Mutations in a minibinder against Paenibacillus Immunity protein 50

The target was Immunity protein 50 from Paenibacillus, possibly a single domain of it.

Target sequence: MNFIRNFQLISEKISTPIREIDFKFVSSIRYYIDYNKHYDEVSFLEVGYVLEPALEKQRYQVLLGFSEVTLLNLSGFGGSFNQLVGFKINDMKDRNWEANQRYHVHDYENDVMSFYCKTIEVLSIKTIS

Starting binder sequence: GESKEHESPNGAARATRRPRRRNGKDGYKHTFELDLTRADNPSQEDFQRIFSQFQELVAESRS

This is the structural model for those sequences.
């Protein structure tokens, strides 16, 4: 997943290669509007994910930051944890030449969270006992 | 200071609206936060209602 900025924070902490299927739950959502470096009003999204790597007993919480988010749709959330089924990050460069819609992020089985964004960055990772 | 926060009745989700105050970028219009690790998480209906209210606030602030 070399398209994710600061991905080494994950690969240094988790001994097995991480796959999209390892993203199991959403633990937090923070969505806000601010200015980018060009002083345009844009949306930012921070999502906490629970990762359950297949060959490890440990679970991890990873906070991802998404810049210049568009077409955010949230549905089906509620209760203690919201499960992701079919978590996927699609690189849209061949279909969208606009830089601000580079990635499409969704869970294609249930589609409880869907959006487009310009960049993806690892903000933090911690082990959950 | 007063606040125009929309507090969630469930405590796990909320939307806030504040005038901008940061230097050169004074204030930000809206923030939606949800912590799904809390035991008092909103029902699916309450979550959707709170998120829809947030989207209306964002739409109102666009001129």
């Amino acid at each position: 997943m070399n398209f994710i900025r600061n991905f080494q924070l994950i690969s240094e902490k988790i001994s097995t290669p991480i796959r999209e299927i390892d993203f199991k739950f959403v633990s937090s959502i923070r969505y806000y509007i601010d200015y980018n470096k060009h002083y345009d009003e844009v949306s930012f999204l921070e999502v906490g994910y629970v990762l359950e790597p297949a060959l490890e007993k440990q679970r991890y919480q990873v906070l991802l930051g998404f810049s210049e988010v568009t077409l955010l749709n949230l549905s089906g959330f509620g209760g203690s944890f919201n499960q992701l089924v079919g978590f996927k990050i699609n690189d849209m460069k061949d279909r969208n030449w606009e830089a601000n819609q580079r990635y499409h992020v969704h869970d294609y089985e249930n589609d409880v969270m869907s959006f487009y964004c310009k960049t993806i960055e690892v903000l933090s990772i911690k082990t959950i006992s | 200071g007063e606040s125009k926060e929309h507090e969630s009745p469930n405590g796990a989700a909320r939307a806030t609206r504040r005038p901008r105050r940061r230097n050169g970028k004074d204030g930000y219009k809206h923030t939606f936060e949800l912590d799904l690790t809390r035991a008092d998480n909103p029902s699916q209906e309450d979550f959707q209602r709170i998120f829809s209210q947030f989207q209306e606030l964002v739409a109102e602030s666009r001129s």

Every structure and effect on binding below was computed, not measured, and reflects how a predictive model judged the interface.

1. The first variant changed K to L at position 25 and E to D at position 33, both in the binder's third strand. The template, meaning the best design so far, was the starting sequence, which had no reliable placement on the target and thus no assignable contacts. The variant came out about level in the prediction. Its placement was also uncertain, and neither mutation was kept.

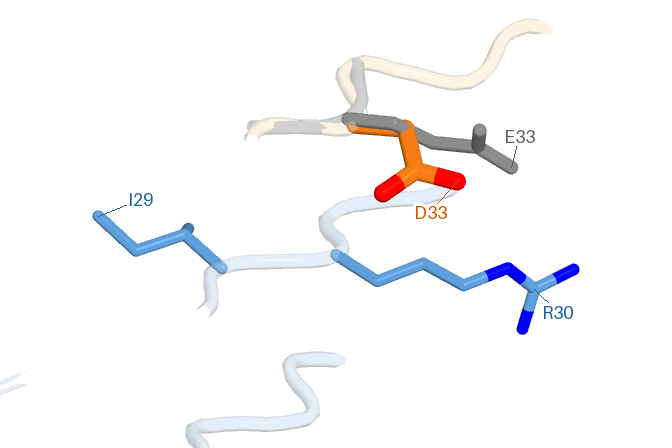
E to D at binder position 33 with target I29 and R30; close-ups show the old side chain in gray, the new in orange and target residues in blue. Dashes in these pictures mark polar contacts in a single prediction; the text counts only contacts that most of the models share.

2. Two binder loop residues without defined contacts were mutated, L to S at position 36 and T to E at position 37. In the prediction, the pair came out behind the template. Losing a hydrophobic side chain or adding a charge could have been responsible, but there was no dependable complex to interpret.

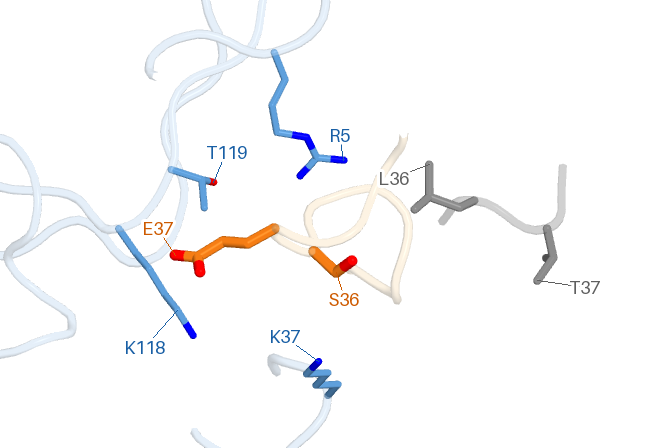
L to S at binder position 36 and T to E at 37, with target R5, K37, K118 and T119, the old binder overlaid on the new pose.

3. In the binder's helix, Q to R at position 44 replaced a neutral polar residue that had no established partner. The prediction was essentially unchanged. The longer, positively charged side chain did not settle the binder's placement, and the template was retained.

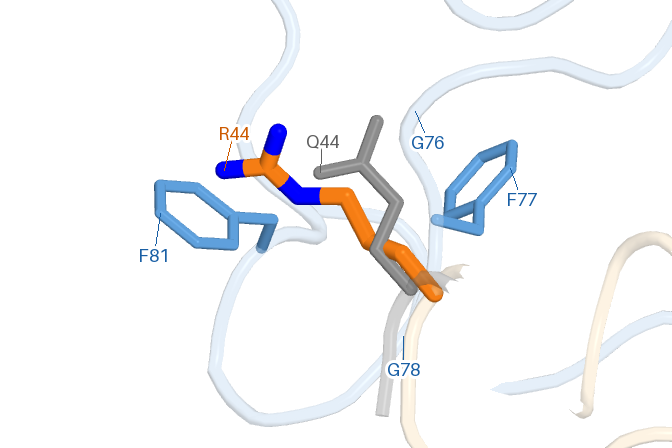
Q to R at binder position 44, with target G76, F77, G78 and F81.

4. F to Q at position 32 removed an aromatic ring, its contacts still undefined, from the binder's third strand. This variant came out behind in the prediction and remained without a reliable pose. The ring may have supported the binder's fold or offered useful hydrophobic surface.

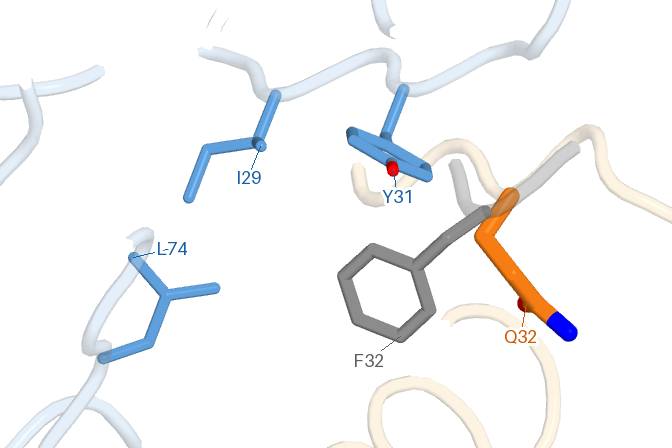
F to Q at binder position 32, with target I29, Y31 and L74.

5. The next variant combined K to E at position 25 with E to A at position 33, neither of which had a known partner. It finished roughly even with the template in the prediction. Reversing one charge and removing another left the placement unresolved, so this revealed little about either position in a docked binder.

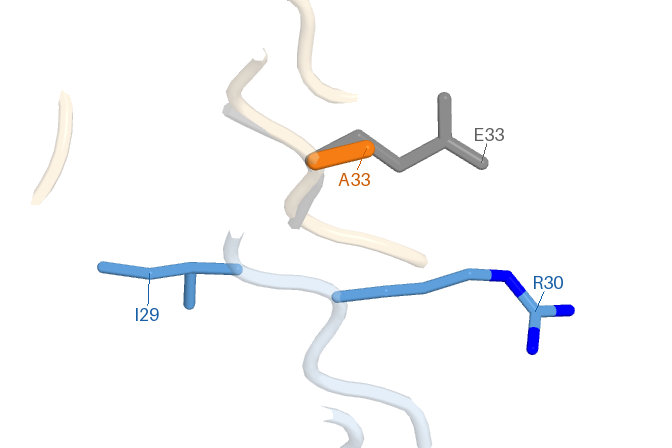
E to A at binder position 33, with target I29 and R30.

6. T to L at position 31, in the third strand, was paired with F to W at position 51, in the helix. Neither original residue had assignable contacts. The variant came out ahead in the prediction and became the template. The binder now adopted a credible pose, with its L31 against target R30 and its W51 against target Y31, L72 and L74. The larger ring plausibly covered this hydrophobic patch, while leucine could lie along the nonpolar stem of the arginine. Their separate contributions were not resolved.

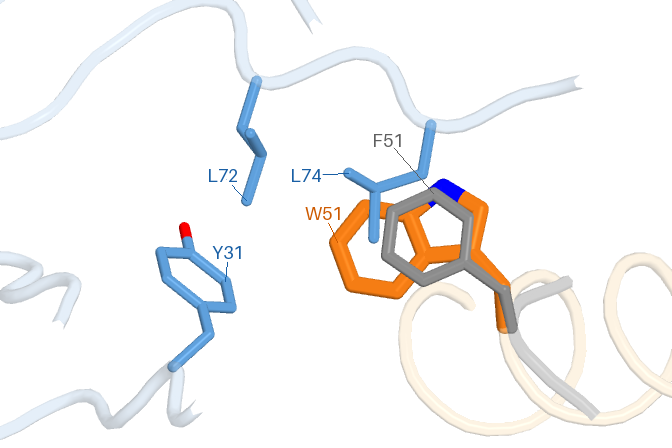
F to W at binder position 51, with target Y31, L72 and L74.

7. F to M at position 54 altered a binder helix residue that rested on target Y31 and I33. The prediction put this variant behind, and the pose became unreliable again. Methionine is hydrophobic but flexible, and probably could not replace a flat ring against these side chains.

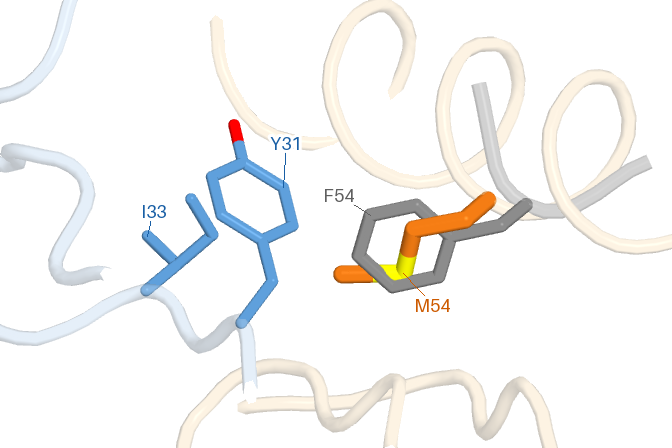
F to M at binder position 54, with target Y31 and I33.

8. K to T at position 29 changed a third-strand residue that shared a backbone hydrogen bond with target I33 and leaned on target Y35. The variant came out far ahead in the prediction and was adopted as the template. Binder T29 hydrogen-bonded to target D34, and new packing joined binder L31, L34 and F47 to target Y32, F77 and S75, respectively. Binder Y28 and Q48 lost hydrogen bonds to target R30 and the L74 backbone, and binder R62 left target E41. Threonine favors strand conformations and may have helped the binder seat itself better along the target's strand.

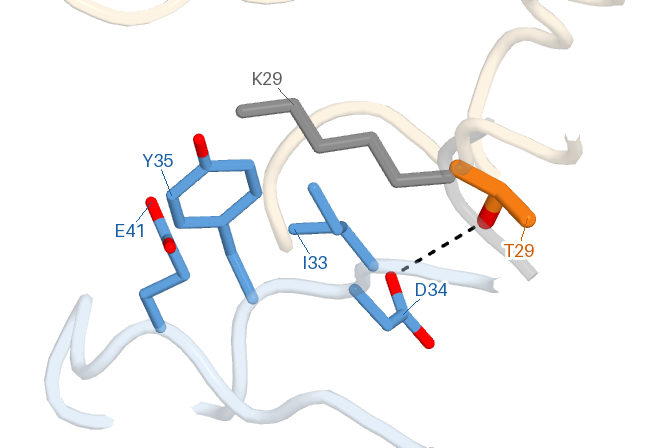
K to T at binder position 29, with target I33, D34, Y35 and E41.

9. N to Q at position 41 lengthened a binder loop residue that touched target G79 and hydrogen-bonded to its backbone. This variant came out far behind in the prediction. Binder Q41 made the equivalent contacts with target S80 instead. Some contacts formed elsewhere, but binder L31, F32 and F47 lost their packing against target Y32, I29 and L74, respectively. The extra methylene may have shifted the binder enough to loosen its hydrophobic contacts.

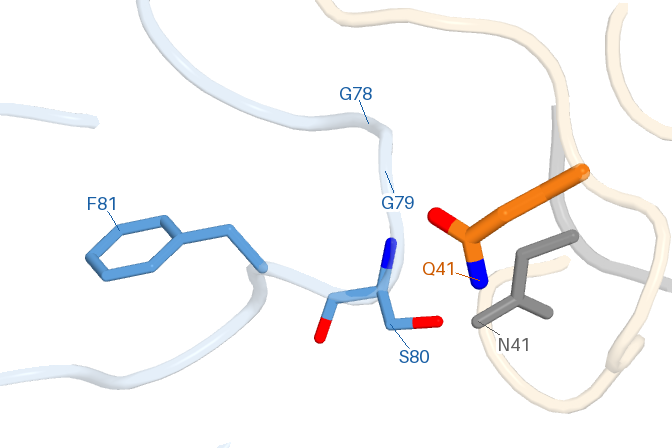
N to Q at binder position 41, with target G78, G79, S80 and F81.

10. Y to H at position 28 was tested together with D to E at position 35, both in the third strand. Binder Y28 had only grazed target I33, D34 and Y35, and binder D35 had been in marginal contact with target S27. The prediction placed the pair far behind, with no dependable pose. Such light contacts did not explain the loss, which could not be assigned to either mutation.

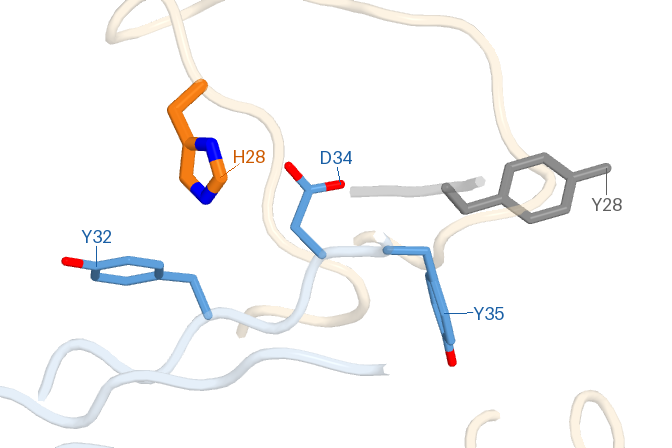
Y to H at binder position 28, with target Y32, D34 and Y35, the variant overlaid on the earlier pose.

11. F to S at position 47 replaced a binder helix residue that lay against target L74, S75 and F77. The variant came out far behind in the prediction and could no longer be placed reliably. A small polar side chain presumably left this largely hydrophobic part of the target loop uncovered.

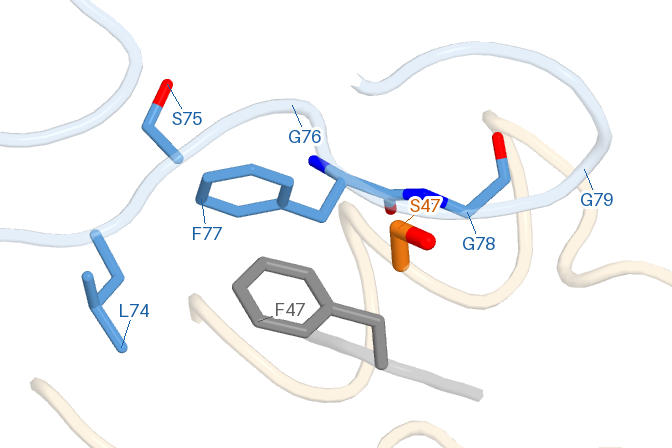
F to S at binder position 47, with target residues L74 to G79, the variant overlaid on the earlier pose.

12. F to N at position 47 exchanged the same ring, with its contacts to target L74, S75 and F77, for an amide. In the prediction this fell far behind the template, and the pose was uncertain. Asparagine is larger than serine, but apparently still too small and polar to stand in for phenylalanine.

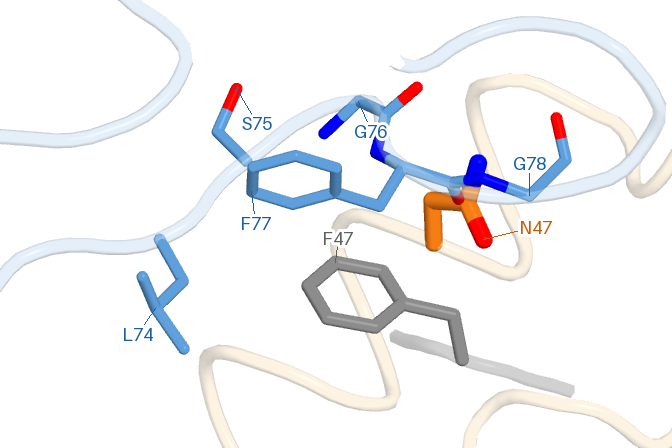
F to N at binder position 47, with target residues L74 to G78, the variant overlaid on the earlier pose.

13. D to I at position 35 put a branched hydrophobic residue where the binder's aspartate had brushed target S27. The result came out far behind in the prediction, without a trustworthy pose. The slight original contact offered no explanation. The aspartate may instead have helped shape the end of the strand and the loop that follows.

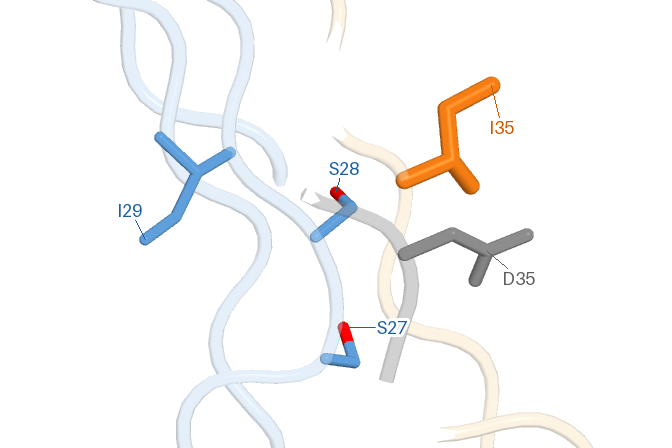
D to I at binder position 35, with target S27, S28 and I29.

14. Y to K at position 28 replaced the tyrosine that lightly touched target I33, D34 and Y35. The prediction left this variant far behind. Binder K28 made no stable target contact. Binder E33 gained packing against target R30 and binder Q48 a hydrogen bond to the target L74 backbone, but binder L34 and F47 lost contact with target F77 and S75, respectively. These distant changes suggested that the tyrosine helped hold the strand in position.

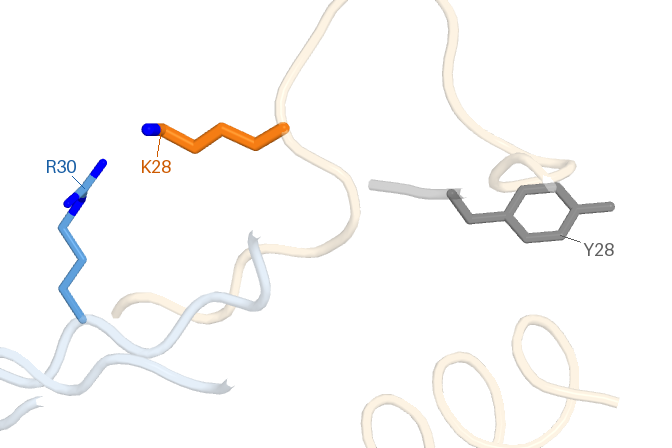
Y to K at binder position 28, with target R30, the old binder overlaid on the new pose.

15. D to Q at position 35 substituted a longer, neutral polar residue for the aspartate at the edge of target S27. It came out far behind in the prediction, with its placement unresolved. Polarity alone was evidently insufficient. Together with the isoleucine and glutamate variants, this was consistent with a need for a short acidic side chain, although glutamate had only been tested alongside another mutation.

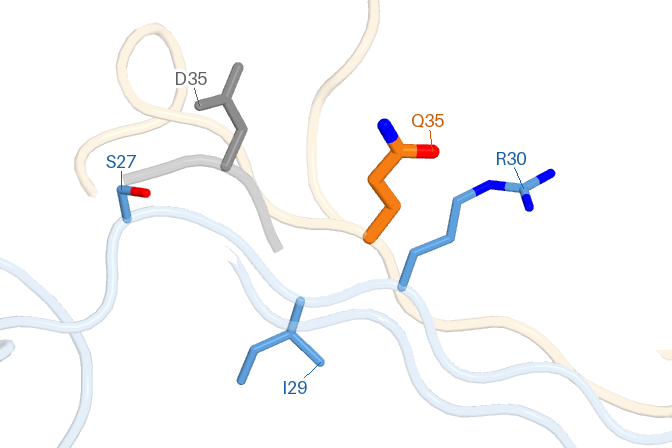
D to Q at binder position 35, with target S27, I29 and R30, the variant overlaid on the earlier pose.

16. F to Y at position 47 added a hydroxyl to the ring that contacted target L74, S75 and F77. The variant came out behind in the prediction, though by less than serine or asparagine had. Binder Y47 still touched target S75 and F77 and hydrogen-bonded to the S75 backbone, but no longer packed against L74. Binder H30 gained contact with target I33, while binder L31 lost target Y32. The site seemed to prefer a fully nonpolar ring over an extra hydrogen bond.

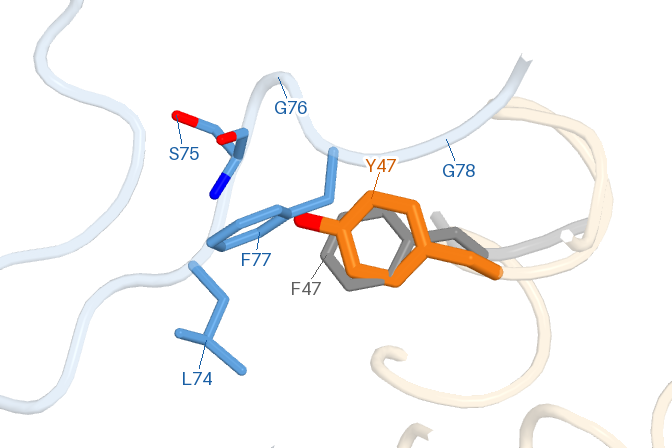
F to Y at binder position 47, with target residues L74 to G78.

17. D to Q at position 26 changed a third-strand residue with no persistent target contact. The prediction ranked it behind the template. Binder Q26 only skimmed target D34, and binder T29 gained a hydrogen bond to the target I33 backbone. However, binder E33 lost its salt bridge to target R30 and binder L31 its packing against target Y32, suggesting an indirect effect on how the strand lay.

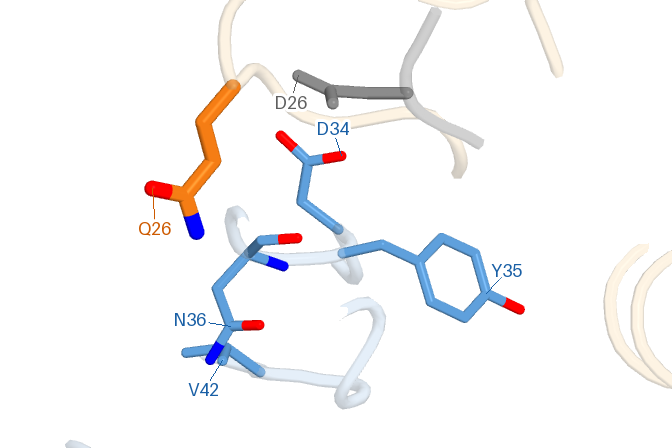
D to Q at binder position 26, with target D34, Y35, N36 and V42, the old binder overlaid on the new pose.

18. H to Y at position 30 was combined with F to Y at position 54. Binder H30 had paired through its backbone with target I33, and binder F54 had rested on target Y31. The variant came out about level in the prediction and was not kept. Both contacts persisted, and binder Y30 also packed against target I33. Backbone pairing need not depend on the side chain and position 54 remained aromatic, which may explain the tolerance, although opposing effects could have cancelled.

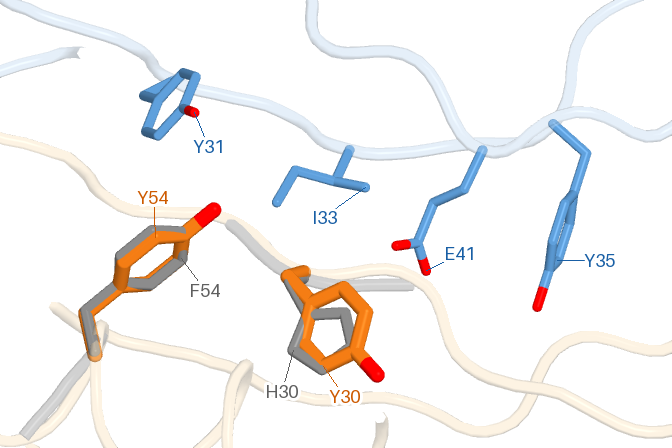
H to Y at binder position 30 and F to Y at 54, with target Y31, I33, Y35 and E41.

19. R to V at position 22, in the binder's second strand, replaced an arginine that made only glancing contact with target K37. The variant came out ahead in the prediction and became the template. Binder V22 nestled against target Y35, K37 and Y39, and binder Y28 gained a backbone hydrogen bond to target Y35. Valine probably suited the two rings and removed a positive charge beside the lysine. Binder N41 lost its hydrogen bond to target G79, so that bond appeared dispensable.

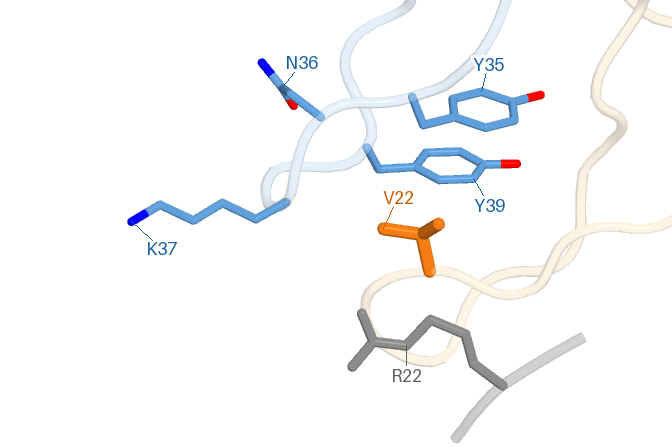
R to V at binder position 22, with target Y35, N36, K37 and Y39, the old binder overlaid on the new pose.

This last variant was the best overall. It carried R to V at position 22, K to T at position 29, T to L at position 31 and F to W at position 51. It came out far ahead of the starting design in the prediction, and its interface was modelled with confidence.

Final binder sequence: GESKEHESPNGAARATRRPRRVNGKDGYTHLFELDLTRADNPSQEDFQRIWSQFQELVAESRS

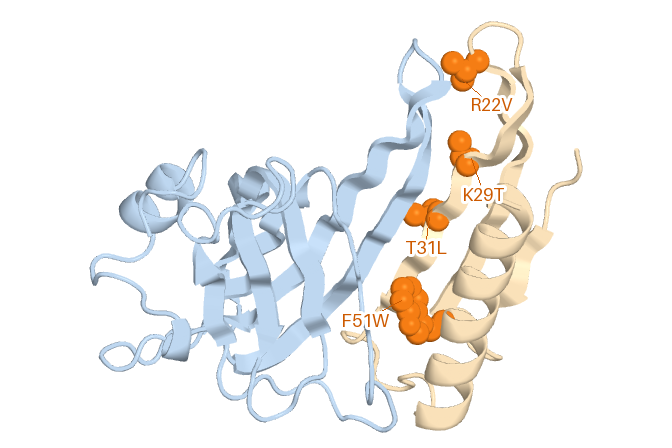
The final complex, with the target in pale blue, the binder in pale orange and side chains that differ from the start as orange spheres.

Overall, the predictions favored a binder that paired a strand with the target and covered the neighboring hydrophobic surface with a helix. Binder H30, F32, L34 and L36 formed backbone hydrogen bonds with target I33, Y31, I29 and S27, respectively, and the last three added hydrophobic packing. Along this strand, the best design had threonine at 29 against target D34 and leucine at 31 against target R30 and Y32. On the helix, the predictions favored aromatic side chains: phenylalanine at 47 for target L74, S75 and F77, tryptophan at 51 (introduced together with L31) for target Y31, L72 and L74, and a ring at 54 for target Y31. A compact hydrophobic residue at 22 suited target Y35, K37 and Y39. Modelled salt bridges linked binder R20, E33 and R62 to target D34, R30 and E41, respectively, though their individual value was not established.

The predictions disfavored polar replacements at binder positions 32 and 47, methionine at 54, glutamine at 41, and the paired change to serine and glutamate at 36 and 37. They also favored retaining binder D26, Y28 and D35, which had little direct contact when mutated but may have supported the shape of the binding strand.